# Mutating a minibinder against a Paraburkholderia PAAR protein

The target is a PAAR domain-containing protein from Paraburkholderia.

Target sequence: MSIRYDICNGDTTTAGGLVIATSTRDTLQHRAVAYEGDLVRCAKCNSTGKIVCNGAGARDRGPDGRMSALSGDWCVCNCSEPPRLIALQDRSGTHA

Starting binder: QSEKEEDREFERLAKRFIKRGGDEKLSEFLSRLAEAMGDKELEKLARKFRNAPKGDKIKALREIFAYLRKKGNLARILISYLKEQ

Predicted starting complex, target first:
Amino acid sequence: MSIRYDICNGDTTTAGGLVIATSTRDTLQHRAVAYEGDLVRCAKCNSTGKIVCNGAGARDRGPDGRMSALSGDWCVCNCSEPPRLIALQDRSGTHA
Amino acid sequence: QSEKEEDREFERLAKRFIKRGGDEKLSEFLSRLAEAMGDKELEKLARKFRNAPKGDKIKALREIFAYLRKKGNLARILISYLKEQ
Repeated sequence: MSIRYDICNGDTTTAGGLVIATSTRDTLQHRAVAYEGDLVRCAKCNSTGKIVCNGAGARDRGPDGRMSALSGDWCVCNCSEPPRLIALQDRSGTHA
Repeated sequence: QSEKEEDREFERLAKRFIKRGGDEKLSEFLSRLAEAMGDKELEKLARKFRNAPKGDKIKALREIFAYLRKKGNLARILISYLKEQ
């Protein structure tokens, strides 16, 4: 079994991207928690992508109903192979 | 390697996924993708897929695949979904 970790503002991707999450209500260690549809700046393909959740399983949802992002979710940008999100923390996650 | 291989992979995965009753989950995914991307055309195509009769689901999905390929080569996300779910 592996753990998928919560994604927050400032986390990265397999293509060296930067997750941009701006919620002030939902934070983890003082960083905003990211949700599906949040932006990712992808330096590899020089575009701004969006988070799209990958996989089944229970997801926390924010007040606007969007699913919370986890490590391994997709960054949908201009890369020919979609990068995957990488969490910089290992304190909070979900067993998959 | 190329588009022909990708087309064959898509066809195999799509037919398998829909034959096993995955069309409702796929409809939900396509709607989430359209909303996340803010893409109204994809939203229309996703609704068409949702509303298509079972015998037309593959045809509707081919339209989406072609659309995603033209829009920034995003067809890989659909293939990844079909493969991993």

All structures and outcomes here are computed predictions, with no affinity measurements behind them.

## Mutant 1

Q: What does Glu84Ser do in the binder's fifth helix?

A: It is predicted to diminish binding. Glu84 hydrogen-bonds to target Asn54 and forms a salt bridge with target Arg84. Serine, short and uncharged, only grazes the target's Asn54 and Trp74. The starting binder remains the parent sequence, which changes only when a mutant improves on it.

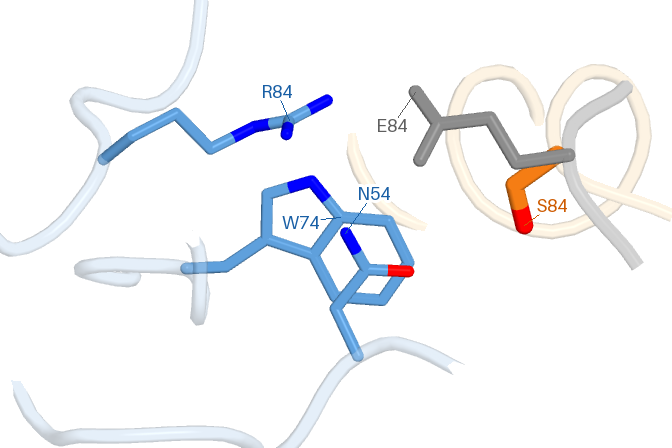
Glu84Ser, with the old side chain gray, the new one orange, and target Asn54, Trp74 and Arg84 blue. Here and below, any dashes link polar atoms that lie close in one sampled model; some don't hold up in repeat predictions, and the text doesn't count them.

## Mutant 2

Q: How does Met37Glu/Arg76Ala/Tyr81Phe fare?

A: The predicted loss is large. In the parent sequence, Met37 touches target Lys50 and Val76, Arg76 pairs with target Glu81, and Tyr81 meets target Trp74. Placing a charge beside valine and removing a salt bridge may both cost something, but the mutant cannot be placed reliably.

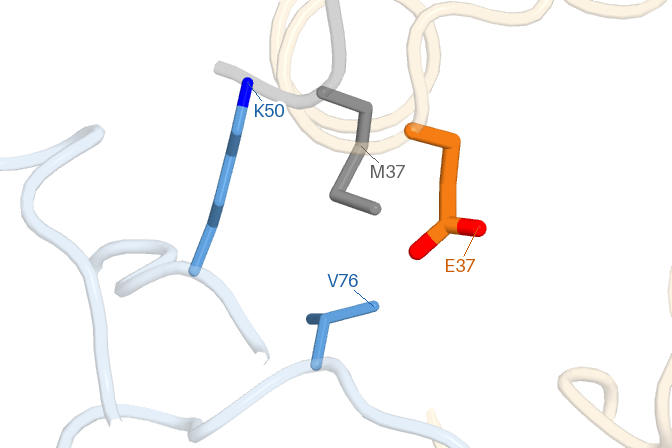
Met37Glu beside target Lys50 and Val76.

## Mutant 3

Q: What follows from Ala36Val in helix 2?

A: A predicted gain makes this the parent sequence. Valine keeps alanine's backbone hydrogen bond to target Lys50 and also nestles against the target's Glu36, Gly37, Lys50 and Val52, probably filling space that alanine leaves empty. Elsewhere, binder Asn73 gains contact with target Ser80, while binder Met37 loses target Lys50.

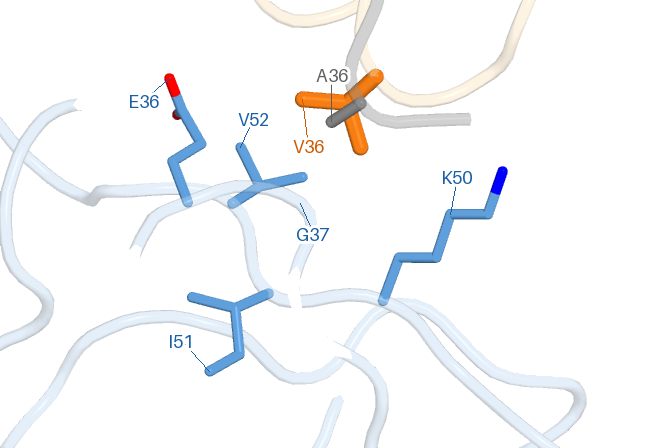
Ala36Val among target Glu36, Gly37, Lys50, Ile51 and Val52.

## Mutant 4

Q: What happens with Leu33Tyr/Ile77Trp/Glu84Leu?

A: By the model, it is far less likely to bind, and its placement is uncertain. Leu33 normally rests on target Val52, and Ile77 on target Trp74, Val76 and Pro82. Bulky aromatics may crowd these sites, and leucine cannot make Glu84's polar bonds.

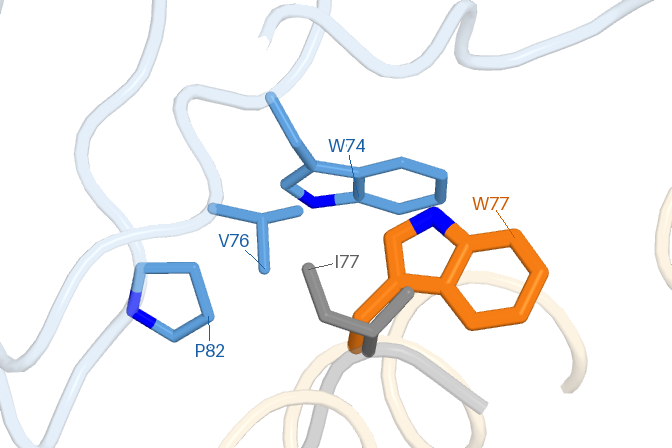
Ile77Trp laid onto the parent's pose, with target Trp74, Val76 and Pro82.

## Mutant 5

Q: How does Phe29Trp/Met37Arg/Ile77Ala compare?

A: It is predicted to destabilize the complex severely. The three original side chains together cover the target's Trp74, Val76 and Pro82. Enlarging one, charging another and shortening the third plausibly spoils that hydrophobic fit, though no dependable structure emerges to confirm it.

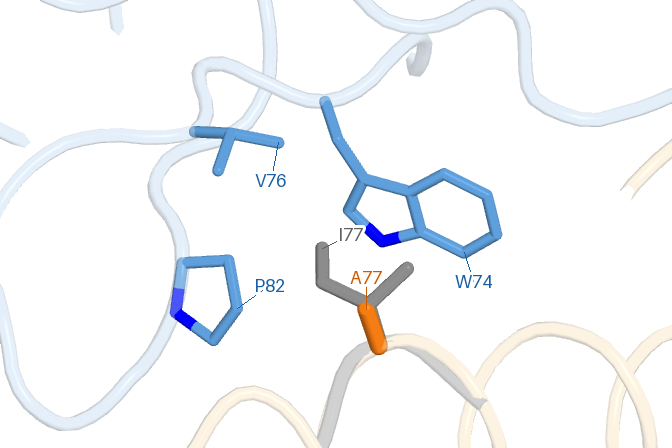
Ile77Ala superimposed on the parent's pose, with target Trp74, Val76 and Pro82.

## Mutant 6

Q: What is the effect of Phe10Met/Ser31Glu/Ile77Ala?

A: Predicted binding falls sharply. Ala77 retains target Trp74 but not Val76 or Pro82, and binder Leu33 leaves target Val52. The shortened side chain is the natural suspect, since positions 10 and 31 make no lasting target contact, but those mutations could affect the binder's fold.

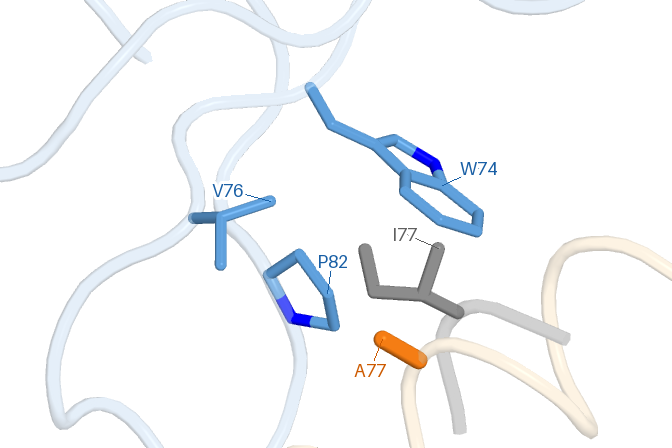
Ile77Ala facing target Trp74, Val76 and Pro82.

## Mutant 7

Q: What about Ile77Met?

A: Predicted binding is essentially unchanged, so Ile77 stays. Methionine holds target Trp74 and Pro82 but loses Val76, while binder Arg76 gains contact with target Glu81. This helix 5 position seems to tolerate another hydrophobic residue of similar size.

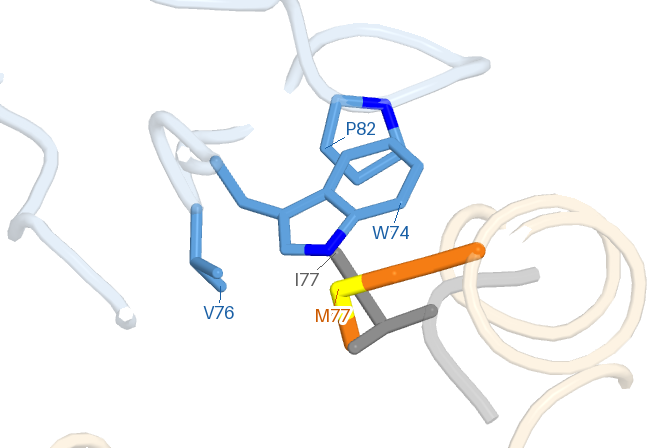
Ile77Met against target Trp74, Val76 and Pro82.

## Mutant 8

Q: Where does Glu3Val/Ile18Leu/Ser80Ala lead?

A: It is predicted to boost binding, and all three mutations join the parent sequence. Ala80 touches target Trp74 as serine does, but is less polar and favors helices, which may help. Binder Phe29 gains target Val52. Binder Asn73 trades contact with target Ser80 for Val76 and a hydrogen bond to the target's Cys75 backbone. Positions 3 and 18, in helix 1, lack stable target contacts, yet no single mutation can be credited.

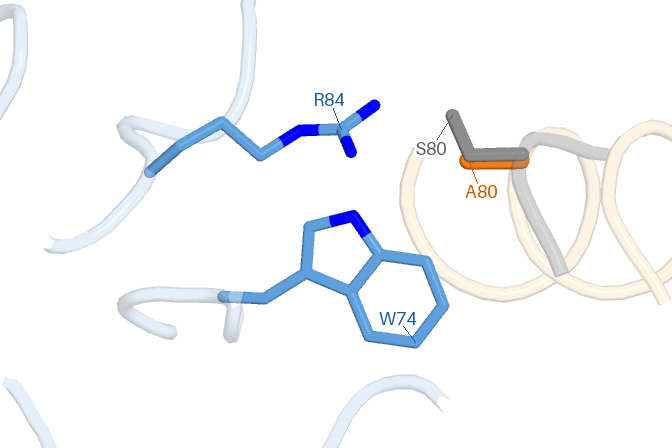
Ser80Ala near target Trp74 and Arg84.

## Mutant 9

Q: What comes of Phe29Ile/Leu33Val/Tyr81Ser?

A: A large predicted loss follows. Val33 still reaches target Val52, but Ile29 does not, and Ser81 only brushes target Trp74. Binder Asn73 also loses backbone-directed hydrogen bonds to target Cys75 and Cys77. The smaller side chains probably cover the target's strands too thinly.

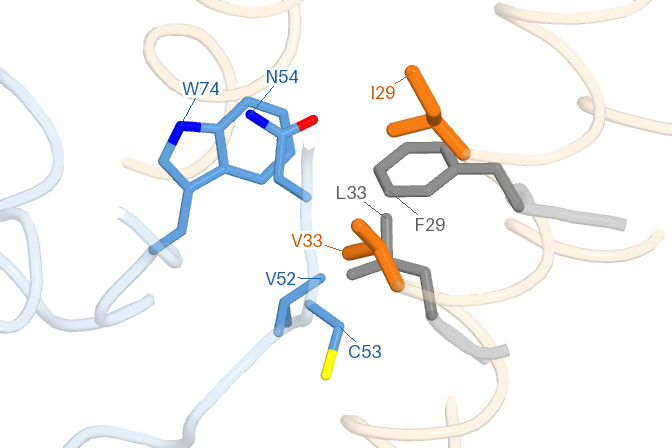
Phe29Ile/Leu33Val with target Val52, Cys53, Asn54 and Trp74.

## Mutant 10

Q: What does Phe29Trp do alone?

A: It is predicted to diminish binding greatly. Tryptophan keeps both target partners, Val52 and Trp74, so the local contacts do not explain this. Binder Asn73 loses interactions with target Cys75, Val76 and Cys77, suggesting that the larger ring shifts how the binder sits.

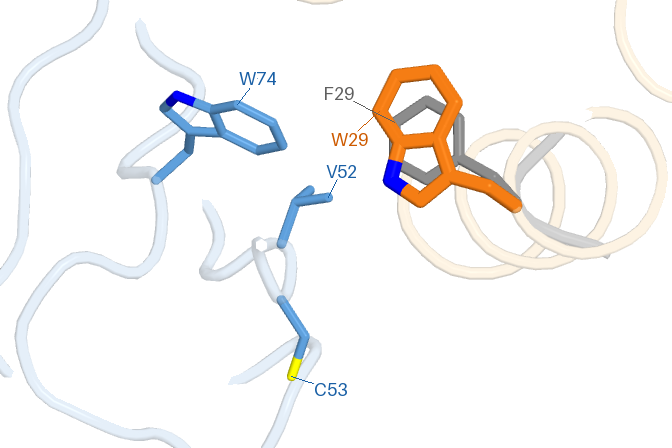
Phe29Trp beside target Val52, Cys53 and Trp74.

## Mutant 11

Q: How does the complex respond to Arg76Asn in helix 5?

A: The mutation is predicted to destabilize it. Arginine lies against target Pro82, whereas asparagine contacts target Ser80 and hydrogen-bonds to its backbone. Binder Phe29 and Leu33 both lose target Val52, and the new polar bond apparently cannot repay the lost packing.

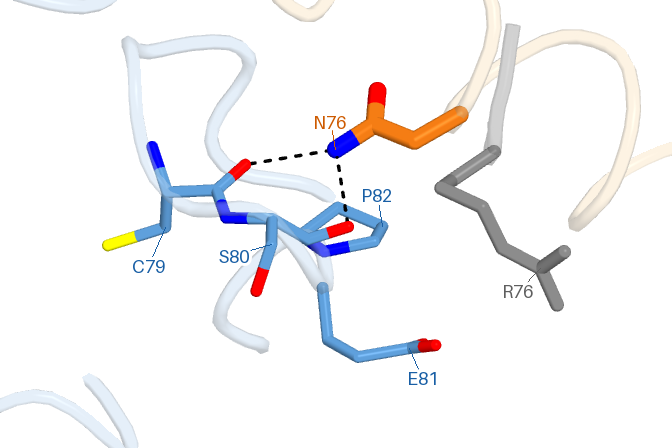
Arg76Asn with target Cys79, Ser80, Glu81 and Pro82.

## Mutant 12

Q: How does Phe29Met/Val36Asp/Glu84Ile turn out?

A: The model finds it much less likely to bind and settles on no trustworthy arrangement. Aspartate would put a negative charge in valine's snug site beside target Glu36. Phe29's ring against target Trp74 and Glu84's salt bridge also disappear, so any of the three could contribute.

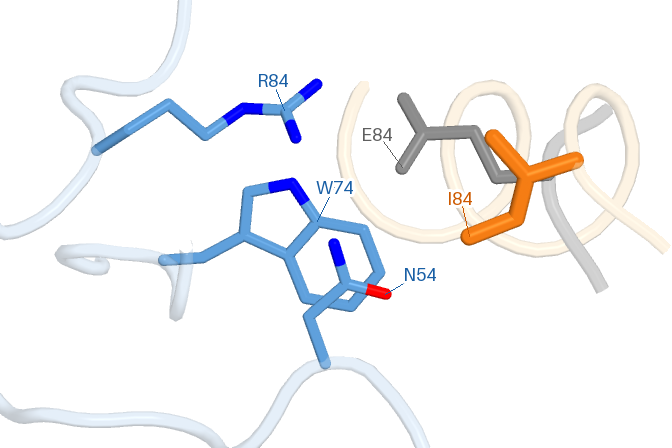
Glu84Ile overlaid on the parent's pose, with target Asn54, Trp74 and Arg84.

## Mutant 13

Q: What results from Ile77Val/Ala80Ser/Glu84Asp?

A: The result is a predicted loss. Asp84 preserves glutamate's polar bonds and binder Ser80 still meets target Trp74, but Val77 no longer reaches that ring. Binder Phe29 and Leu33 also slip off target Val52. Thinner hydrophobic packing is a likely cause, though the mutations are not separated.

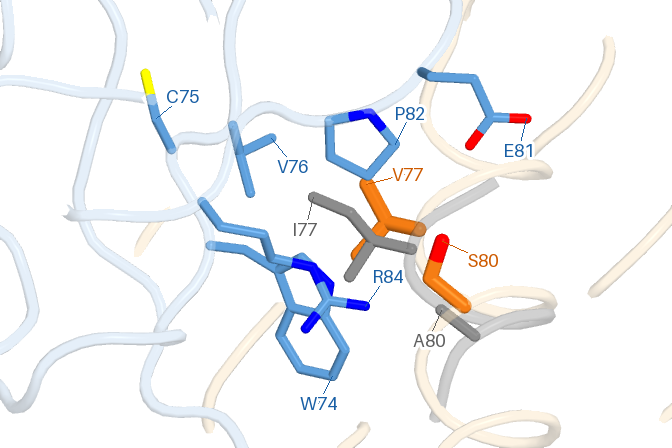
Ile77Val/Ala80Ser near target Trp74, Val76, Pro82 and Arg84.

## Mutant 14

Q: And Phe29Ile by itself?

A: Predicted binding drops steeply. Isoleucine retains target Trp74 but misses Val52, while binder Leu33 and Met37 lose target Val52 and Val76, respectively. Together with Phe29Trp, this suggests that the site is matched to phenylalanine's size and flat shape.

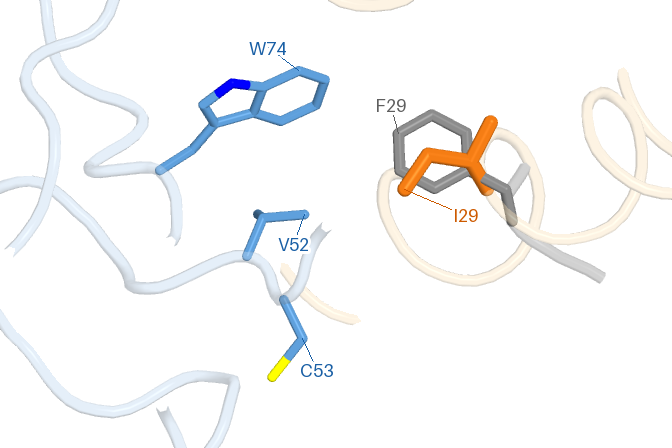
Phe29Ile next to target Val52, Cys53 and Trp74.

## Mutant 15

Q: What does Lys19Arg/Asn73Ile/Glu84Ser bring?

A: It brings a major predicted loss. From a binder loop, Asn73 hydrogen-bonds to the backbone of target Cys75, Cys77 and Cys79. Isoleucine has no side-chain amide and merely touches Cys79. This probably compounds the cost of Glu84Ser, which again removes polar bonds. Position 19 has no persistent target contact.

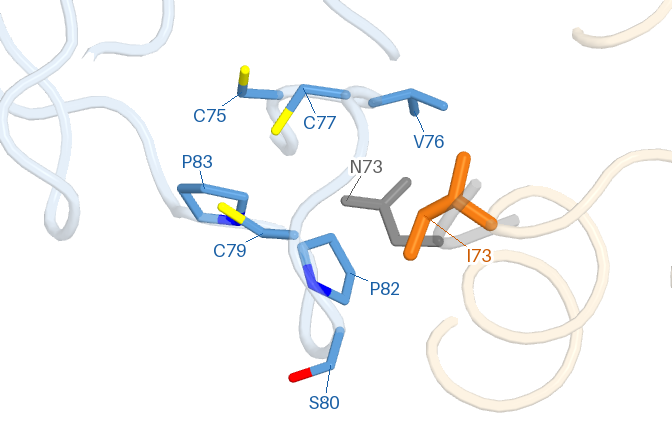
Asn73Ile near target Cys75, Val76, Cys77, Cys79 and Pro82.

## Mutant 16

Q: How does Arg32Tyr/Ala80Arg/Tyr81Arg perform?

A: It is predicted to destabilize the complex markedly. Tyr32 replaces a salt bridge to target Glu36 with a hydrogen bond and adds another to the target's Cys53 backbone, while Arg80 pairs with target Glu81. However, binder positions 81 and 29 both lose target Trp74, which may outweigh those additions.

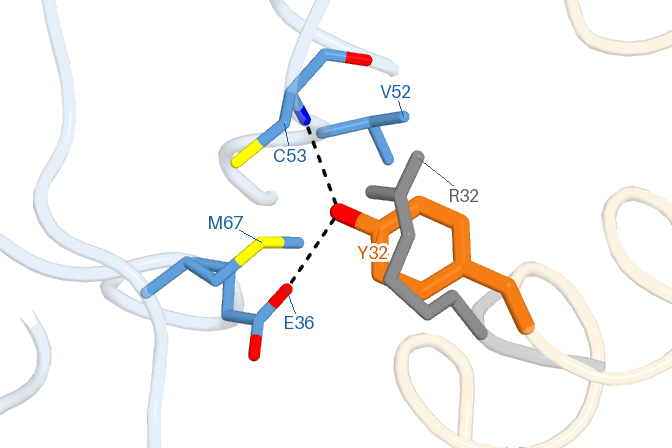
Arg32Tyr with target Glu36, Val52, Cys53 and Met67.

## Mutant 17

Q: What is the outcome of Val36Ala/Ala80Ser/Glu84Asn?

A: Binding becomes far less likely, by the model, and the bound geometry is unresolved. Two adopted mutations are reversed, and neutral asparagine cannot form a salt bridge with target Arg84. Lost packing and lost charge pairing plausibly add up.

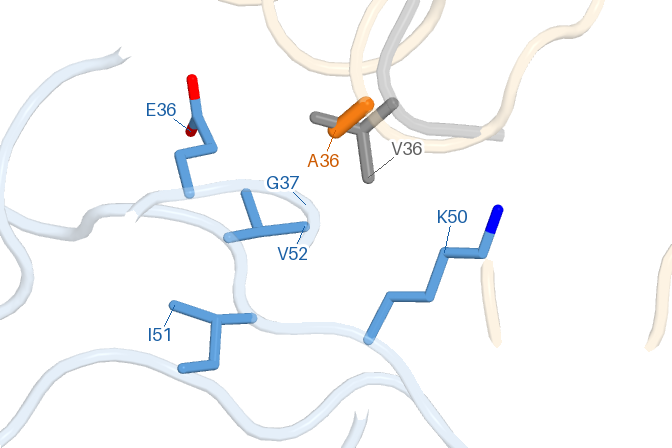
Val36Ala among target Glu36, Gly37, Lys50, Ile51 and Val52.

## What the target wants

The best design is mutant 8, carrying Glu3Val/Ile18Leu/Ala36Val/Ser80Ala. It shows a large predicted gain over the start and a confidently modelled interface.

Final binder: QSVKEEDREFERLAKRFLKRGGDEKLSEFLSRLAEVMGDKELEKLARKFRNAPKGDKIKALREIFAYLRKKGNLARILIAYLKEQ

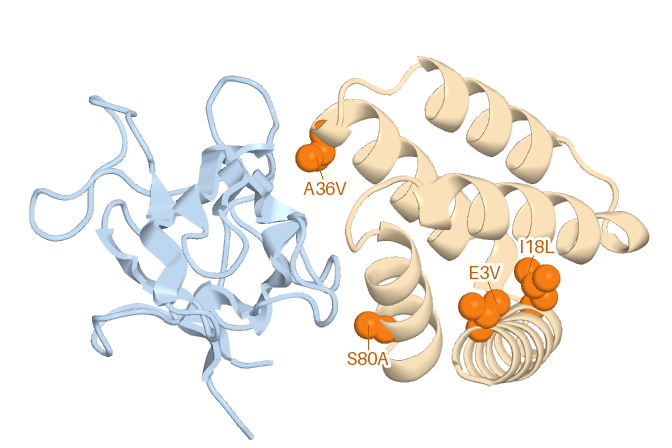
The final complex, with the target pale blue, the binder pale orange and the mutated side chains as orange spheres.

The predictions favor close hydrophobic coverage of the target's Val52, Trp74, Val76 and Pro82. On binder helix 2, that means phenylalanine at 29 and valine at 36, supported by Leu33 and Met37. On helix 5, it means isoleucine or methionine at 77, alongside Leu74, Arg76, a small Ala80 and an aromatic Tyr81.

They also favor keeping the binder's polar anchors: Asn73 against the target's cysteine backbones, Arg32 against target Glu36, and Glu84 against target Asn54 and Arg84. The evidence for positions 32, 33, 37, 73, 80 and 81 comes only from combined mutations, and Leu74 is untested.

The predictions disfavor tryptophan or isoleucine at 29, asparagine at 76 and serine at 84. Less certainly, they argue against charges at 36 or 37, much smaller or larger residues at 77, and new polar bonds that come at the expense of hydrophobic packing.